Biochemist: This site on maleate cis-trans isomerase from Rhizobium giardinii mixes greasy helix surfaces, polar loops and a strand. How does a 65-residue minibinder cover the nonpolar parts without leaving polar groups unpaired?

Target: MQAMIQAARPGVSCTTPLTAAIAALDQFEARRIAVLTPYTDQVNQFIASSLEAGGTKVTSFASFKILENELMAKLTPKAIMEAALAMDLHGADALFISCTALRAVDVVEEIERKLGKPVVTAVQALYWHSLRLAGYSRPISGFGKLLAR

Starting binder: GSRFEKKDDNIYLIRDNGKVIMRFSPDGELTIKKEATPEERLKFMKENEDAISKFFLDYRVVIEN

The two are predicted to dock like this:
Amino acid sequence: MQAMIQAARPGVSCTTPLTAAIAALDQFEARRIAVLTPYTDQVNQFIASSLEAGGTKVTSFASFKILENELMAKLTPKAIMEAALAMDLHGADALFISCTALRAVDVVEEIERKLGKPVVTAVQALYWHSLRLAGYSRPISGFGKLLAR
Amino acid sequence: GSRFEKKDDNIYLIRDNGKVIMRFSPDGELTIKKEATPEERLKFMKENEDAISKFFLDYRVVIEN
Repeated sequence: MQAMIQAARPGVSCTTPLTAAIAALDQFEARRIAVLTPYTDQVNQFIASSLEAGGTKVTSFASFKILENELMAKLTPKAIMEAALAMDLHGADALFISCTALRAVDVVEEIERKLGKPVVTAVQALYWHSLRLAGYSRPISGFGKLLAR
Repeated sequence: GSRFEKKDDNIYLIRDNGKVIMRFSPDGELTIKKEATPEERLKFMKENEDAISKFFLDYRVVIEN
């Protein structure tokens, strides 16, 4: 516990799912974004407010509105892709998917191909940002446009 | 190689030489040694997806030297 005080404080790099997502969207210079989440209205309001405070405008917002954490983790990549493709992305520079499962990254490239726009997931962004904070900048294929940059 | 160990509700990724490279705490903190490879980070996140997912937006990642 004491080691975490000094490790988590000055001199260490930190990120969170939303911090990483904002940094990732900034990589694409995405100013207008569509958002897909599994959450309920209260959590979704926090997400939208956080993204807008981070410099983007949320142009559309869709949600699976799931209450239970364990059920959210069971959203399939297929369900996520179908919901993303059903969204109206008119005027959006990118799609942000606030998905807790890393397996959603398995379909990010297909979604990007079908939409013609960058797609950022929360876990993808976190993986990406953790690497950048550690000084890794080499492209990684198979994980969407964000990691391929 | 490396292996996972669970102790006191923490999840550790430990290299064969005994070095702890990554740890996920019961209060939602993912600690990553700076030298952890992209493959080790991905392995951790994929294999412990259920545990990490319980924390959604409330978990944080700390990069240690």

Structural biologist: It begins with a helix, a loop and a terminal strand that pairs with the target's. Every structure and binding outcome here is a computer prediction, not a measurement. Each step modifies the incumbent, the best design so far.

Biochemist: How would you categorise p.Glu49Lys + p.Phe56Glu?

Structural biologist: Affinity-reducing, by prediction, so the starting design stays. Binder Glu56 gains hydrogen bonds to target Thr100 but gives up the ring's contact with Asn69 and Met72. On the helix, Lys49 puts a positive charge beside target Arg103. Repulsion or the cost of burying charge could be responsible.

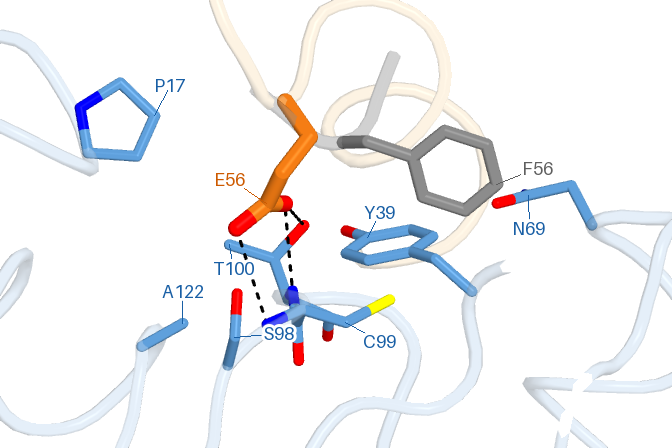
The p.Phe56Glu change near target Asn69, Cys99 and Thr100, with the old side chain gray, the new orange and target residues blue. Throughout, dashed lines are the polar contacts of just the one model drawn; only those that persist from model to model count as bonds in the text.

Biochemist: Is p.Arg41Ile + p.Glu49Gln + p.Leu57Ile favourable or unfavourable?

Structural biologist: Unfavourable in the model, and not kept. Binder Ile41 cannot make arginine's hydrogen bonds to target Ser130. Gln49 bonds to the target backbone at Thr100 instead of Leu102, while Ile57 leaves target Leu18 and Ile47 and only grazes Phe46. No single change can be blamed.

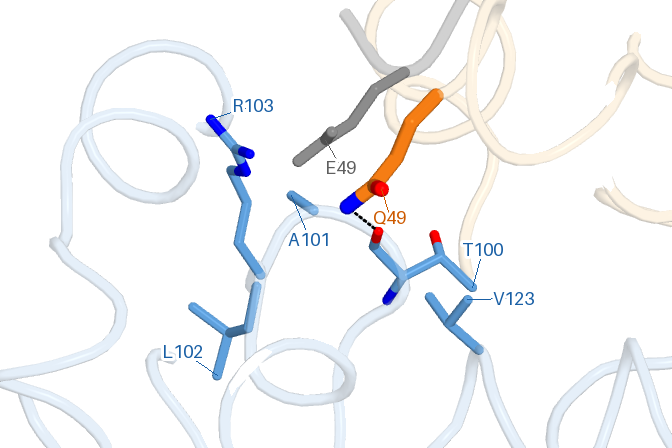
The p.Glu49Gln change with target Thr100, Ala101 and Leu102.

Biochemist: Your verdict on p.Arg23Lys + p.Arg41Lys + p.Phe56Ile?

Structural biologist: Much looser, as predicted, and discarded. Binder Arg23 has no lasting target contact, whereas Arg41 and Phe56 both engage it. The variant cannot be placed reliably, so there are no new contacts to explain the drop.

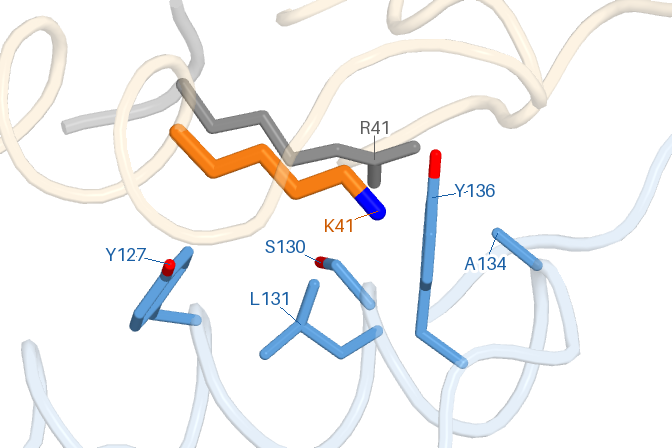
The p.Arg41Lys change with target Tyr127, Ser130 and Leu131.

Biochemist: True or false: p.Lys34Leu + p.Glu49Phe + p.Lys54Gln boosts affinity.

Structural biologist: False; predicted affinity falls sharply, and the incumbent stands. Binder Lys34 originally rests on target Ala134, and Lys54 brushes Asn69. Phenylalanine cannot reproduce Glu49's hydrogen bond to the target's Leu102 backbone, but with no dependable binding mode that explanation is a guess.

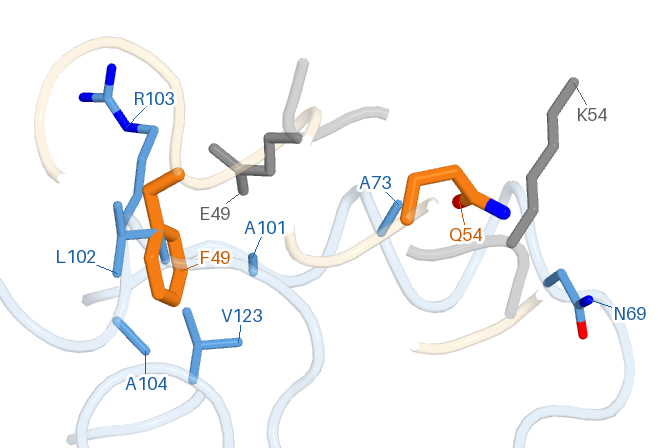
The p.Glu49Phe + p.Lys54Gln variant overlaid on the earlier pose, with target Asn69, Leu102 and Arg103.

Biochemist: Which category for p.Glu49Gln + p.Leu57Ile + p.Tyr59Leu?

Structural biologist: Strongly affinity-enhancing in the prediction, and all three carry forward. In the binder loop, Ile57 now meets target Val43 and Phe46, while Leu59 keeps tyrosine's partners, Pro17 and Leu126. Gln49 lies against target Leu102 and Arg103, and binder Asp50 gains a salt bridge to that arginine. Two of these changes also appear in step two, so adding Leu59 or keeping Arg41 presumably makes the difference.

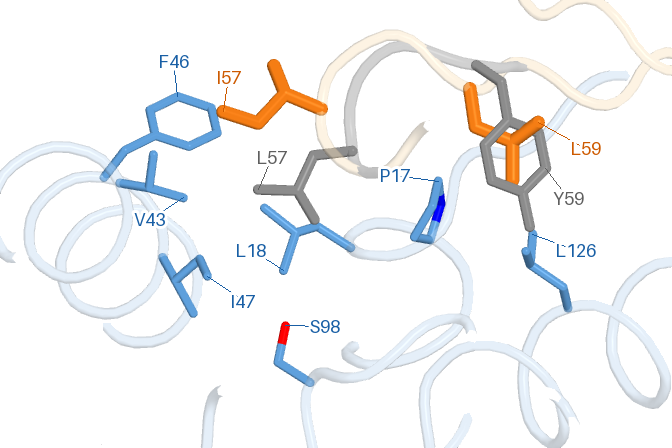
The p.Leu57Ile + p.Tyr59Leu changes with target Pro17, Val43, Phe46 and Leu126.

Biochemist: Is p.Met45Phe + p.Ser53Gln favourable?

Structural biologist: Favourable, the model says, giving a new incumbent. Where binder Met45 touches target Tyr127, Phe45 also covers Val123 and Leu126, a nonpolar patch that plausibly suits a broad ring. The longer Gln53 reaches target Met72 while staying on Thr100. Their contributions cannot be separated.

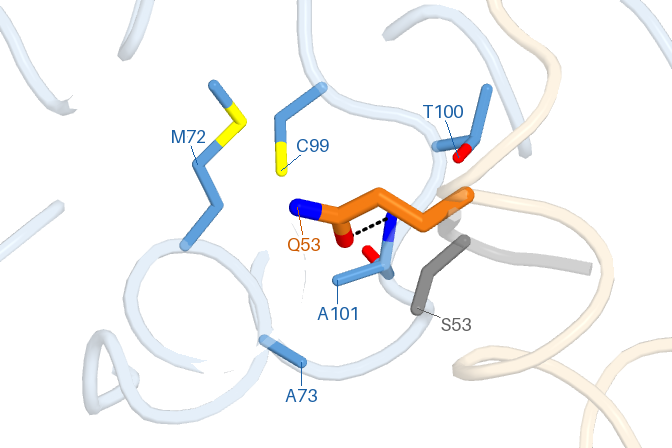
The p.Ser53Gln change with target Met72, Thr100 and Ala101.

Biochemist: Tighter, looser or the same with p.Phe56Gly?

Structural biologist: Predicted tighter, and kept. By now the binder's ring sits among target Pro17, Leu18, Tyr39, Ile47, Thr100 and Ala122, and glycine hardly touches that surface. Yet binder Ile57 gains target Tyr39 and Ile47, and Gln49 gains a hydrogen bond to Arg103. I infer that the extra room or backbone freedom lets the neighbours settle.

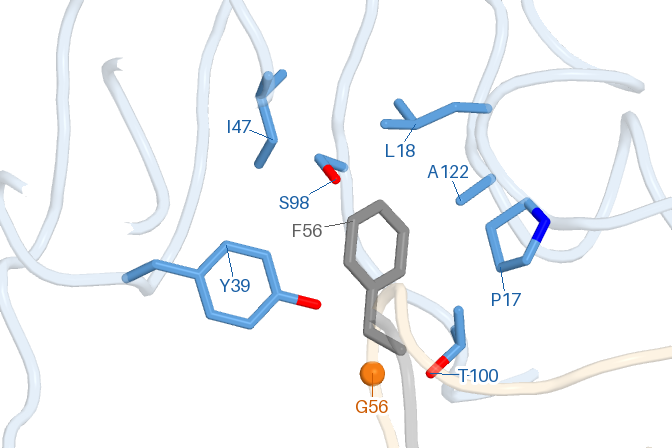
The p.Phe56Gly change with target Pro17, Tyr39 and Ile47.

Biochemist: True or false: p.Lys34Tyr + p.Arg41Phe raises affinity.

Structural biologist: False; computed affinity drops steeply, so neither stays. Binder Tyr34 shifts from target Ala134 to Tyr136. Phe41 loses the Ser130 hydrogen bonds and turns toward target Val123 and Leu126, where it may compete with the binder's own Phe45.

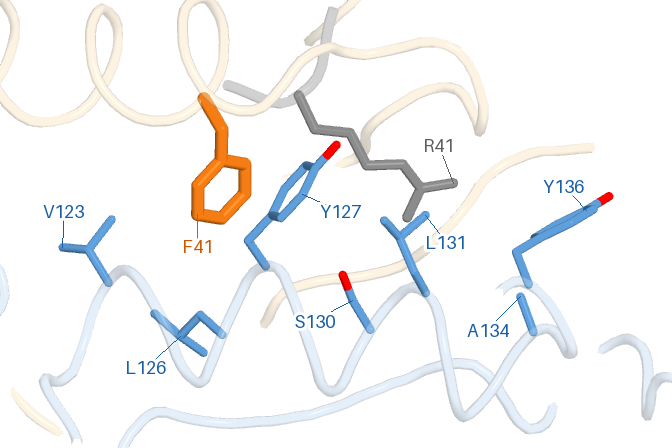
The p.Arg41Phe change with target Val123, Leu126, Tyr127 and Ser130.

Biochemist: How do you classify p.Leu42Trp?

Structural biologist: About affinity-neutral in the model, so leucine remains. On the binder helix, tryptophan keeps target Leu102, Tyr127 and Phe143 and adds Val105. However, binder Phe45 loses target Leu102, and Gln49 loses its bond to the Arg103 backbone. Gains and losses seem to cancel.

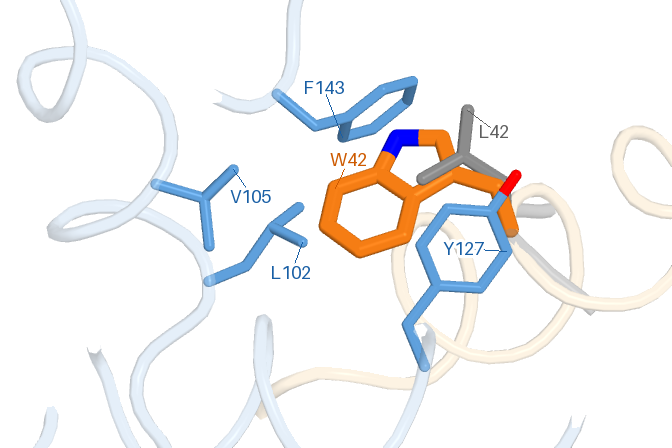
The p.Leu42Trp change with target Leu102, Val105, Tyr127 and Phe143.

Biochemist: Favourable or unfavourable: p.Pro38Phe + p.Gly56Leu?

Structural biologist: Predicted to be very unfavourable, and dropped. Binder Phe38 reaches target Phe143 but loses Tyr136 and proline's backbone hydrogen bond to Tyr127. Leu56 presses on target Tyr39 and Thr100, refilling the space glycine opens. Either bulky group could unseat the helix.

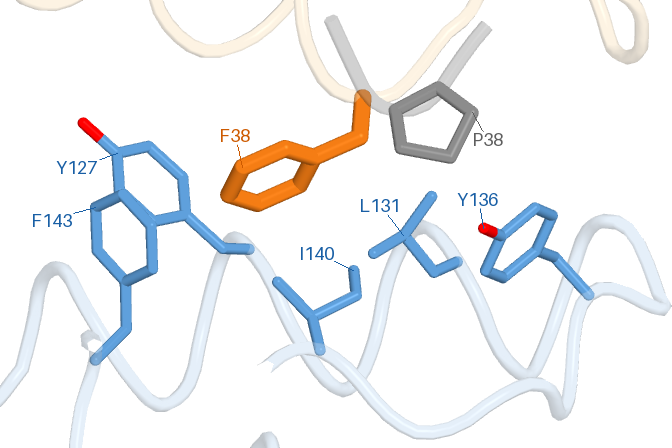
The p.Pro38Phe change with target Tyr127, Tyr136 and Phe143.

Biochemist: And the verdict on p.Lys34Glu?

Structural biologist: Much the same by prediction, so Lys34 stays. Both side chains rest on target Ala134, which suggests that charge matters little at this binder loop position.

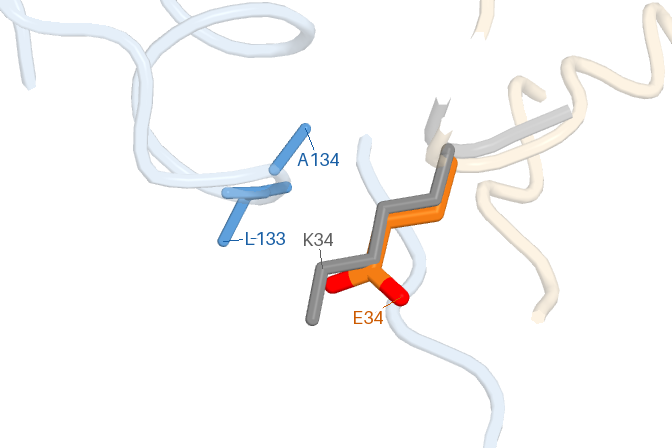
The p.Lys34Glu change with target Leu133 and Ala134.

Biochemist: True or false: p.Thr37Gly + p.Arg41Ile improves affinity.

Structural biologist: False; modelled affinity stays roughly level, and the incumbent holds. Binder position 37 skims target Tyr136 either way. Ile41 keeps target Tyr127 but loses Leu131 and the Ser130 hydrogen bonds. Those bonds therefore look dispensable, at least alongside Gly37.

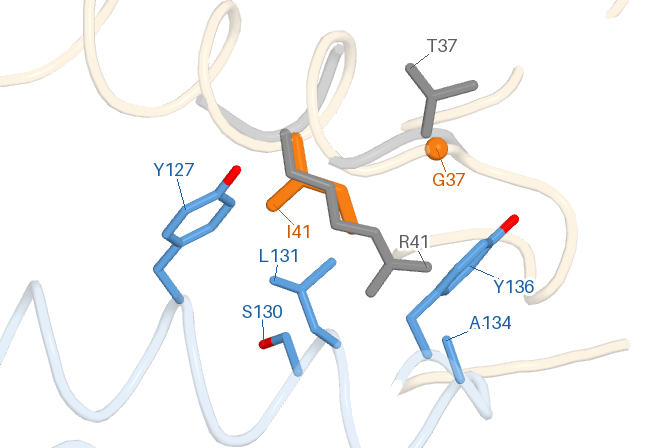
The p.Arg41Ile + p.Thr37Gly changes with target Tyr127, Ser130 and Tyr136.

Biochemist: What category is p.Gln49Tyr + p.Val61Tyr + p.Ile63Leu?

Structural biologist: Heavily affinity-reducing, as computed, and rejected. Binder Tyr61 and Leu63 preserve the backbone pairing with target Thr15 and Ser13, although Tyr61 extends to Ser130 and may crowd it. The clearest loss is at binder position 49, where tyrosine gives up glutamine's hydrogen bonds to target Arg103.

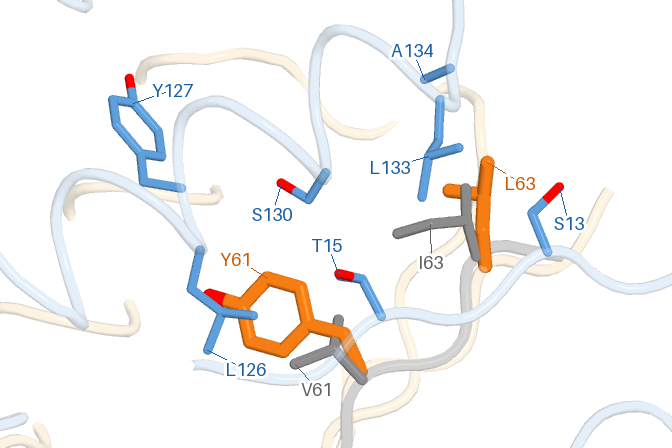
The p.Val61Tyr + p.Ile63Leu changes with target Ser13, Thr15 and Ser130.

Biochemist: Is p.Arg41Leu + p.Gln49Leu + p.Ile57Phe favourable or not?

Structural biologist: Unfavourable in the prediction; none is retained. The binder's new leucines keep some packing but cannot hydrogen-bond to target Ser130 or Arg103, and the salt bridge from binder Asp50 disappears. Phe57 trades target Val43 and Phe46 for Leu18. The lost polar contacts around Arg103 are a plausible cause.

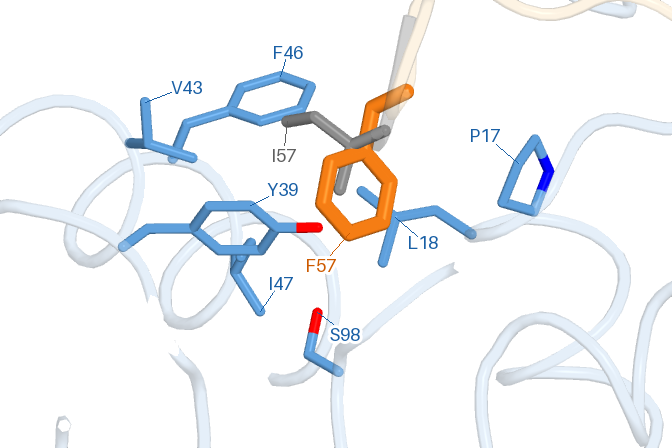
The p.Ile57Phe change with target Leu18, Val43 and Phe46.

Biochemist: Tighter, looser or unchanged with p.Phe45Ile + p.Gln49Val + p.Val61Asn?

Structural biologist: Predicted far looser, and set aside. The binder sits differently: Ile45 slides toward target Leu131 and Ala134, Val49 leaves Arg103 for Leu126, and Asn61 loses the pairing with Thr15. Altering helix and strand anchors together probably leaves too little to hold the original position.

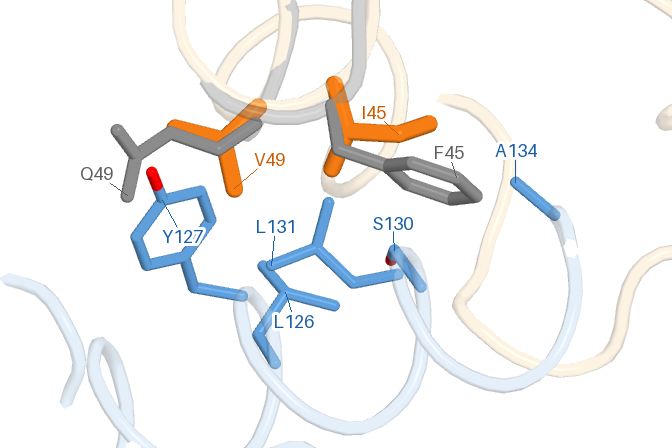
The p.Phe45Ile + p.Gln49Val changes, with the old binder overlaid on the new pose, near target Leu126, Tyr127 and Leu131.

Biochemist: True or false: p.Thr37Val + p.Arg41Trp strengthens binding.

Structural biologist: False; expected affinity falls a long way, and the incumbent stays. No trustworthy complex emerges. Binder Thr37 is peripheral, so I suspect tryptophan fits poorly where Arg41 lies along target Tyr127 and Leu131, but no contacts confirm it.

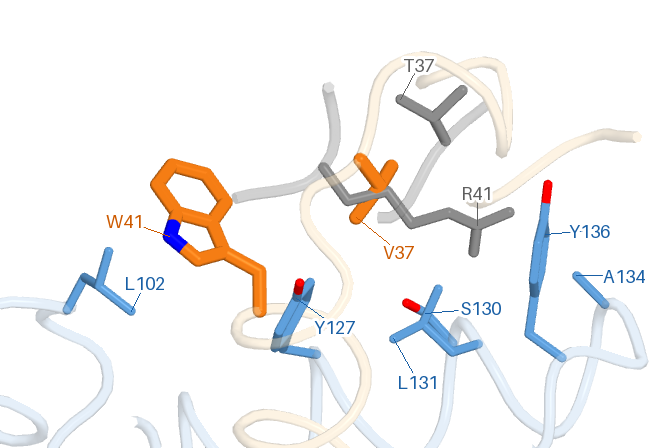
The p.Arg41Trp + p.Thr37Val variant overlaid on the earlier pose, with target Tyr127, Leu131 and Tyr136.

Biochemist: Which design comes out best overall?

Structural biologist: The one from step seven, carrying p.Met45Phe + p.Glu49Gln + p.Ser53Gln + p.Phe56Gly + p.Leu57Ile + p.Tyr59Leu. It is predicted to bind far better than the start, with a confidently modelled interface.

Final binder: GSRFEKKDDNIYLIRDNGKVIMRFSPDGELTIKKEATPEERLKFFKENQDAIQKFGIDLRVVIEN

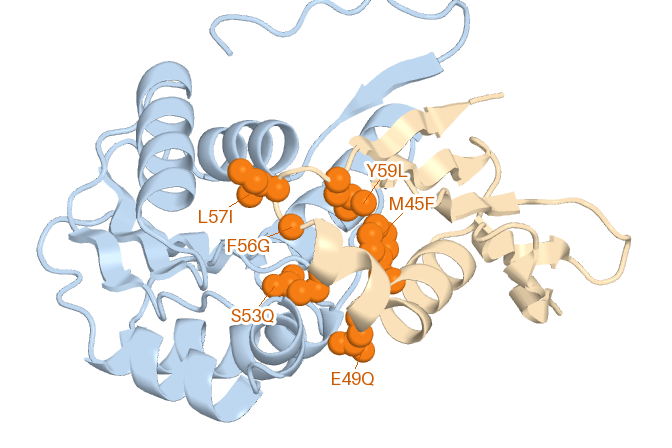
The whole final complex, with the target pale blue, the binder pale orange and side chains that differ from the start as orange spheres.

Biochemist: So what does this target want from a binder?

Structural biologist: The predictions favour a helix with nonpolar Pro38, Leu42 and Phe45 around target Tyr127, followed by polar residues: Gln49 and Asp50 for target Arg103, and Gln53 for hydrogen bonds at Thr100 and Ala101. In the binder loop they favour glycine at 56, then aliphatic Ile57 against target Tyr39, Val43, Phe46 and Ile47, and Leu59 on Pro17. Branched Val61 and Ile63 complete the interface, their backbones paired with target Thr15 and Ser13.

The binder tolerates a charge reversal at 34 and tryptophan at 42, without predicted gain. Arginine remains the choice at 41, though isoleucine passes in one setting. The predictions argue against rings at 38 or 41, nonpolar or aromatic replacements at 49, refilling 56 and disturbing Val61, although those warnings come from combined changes.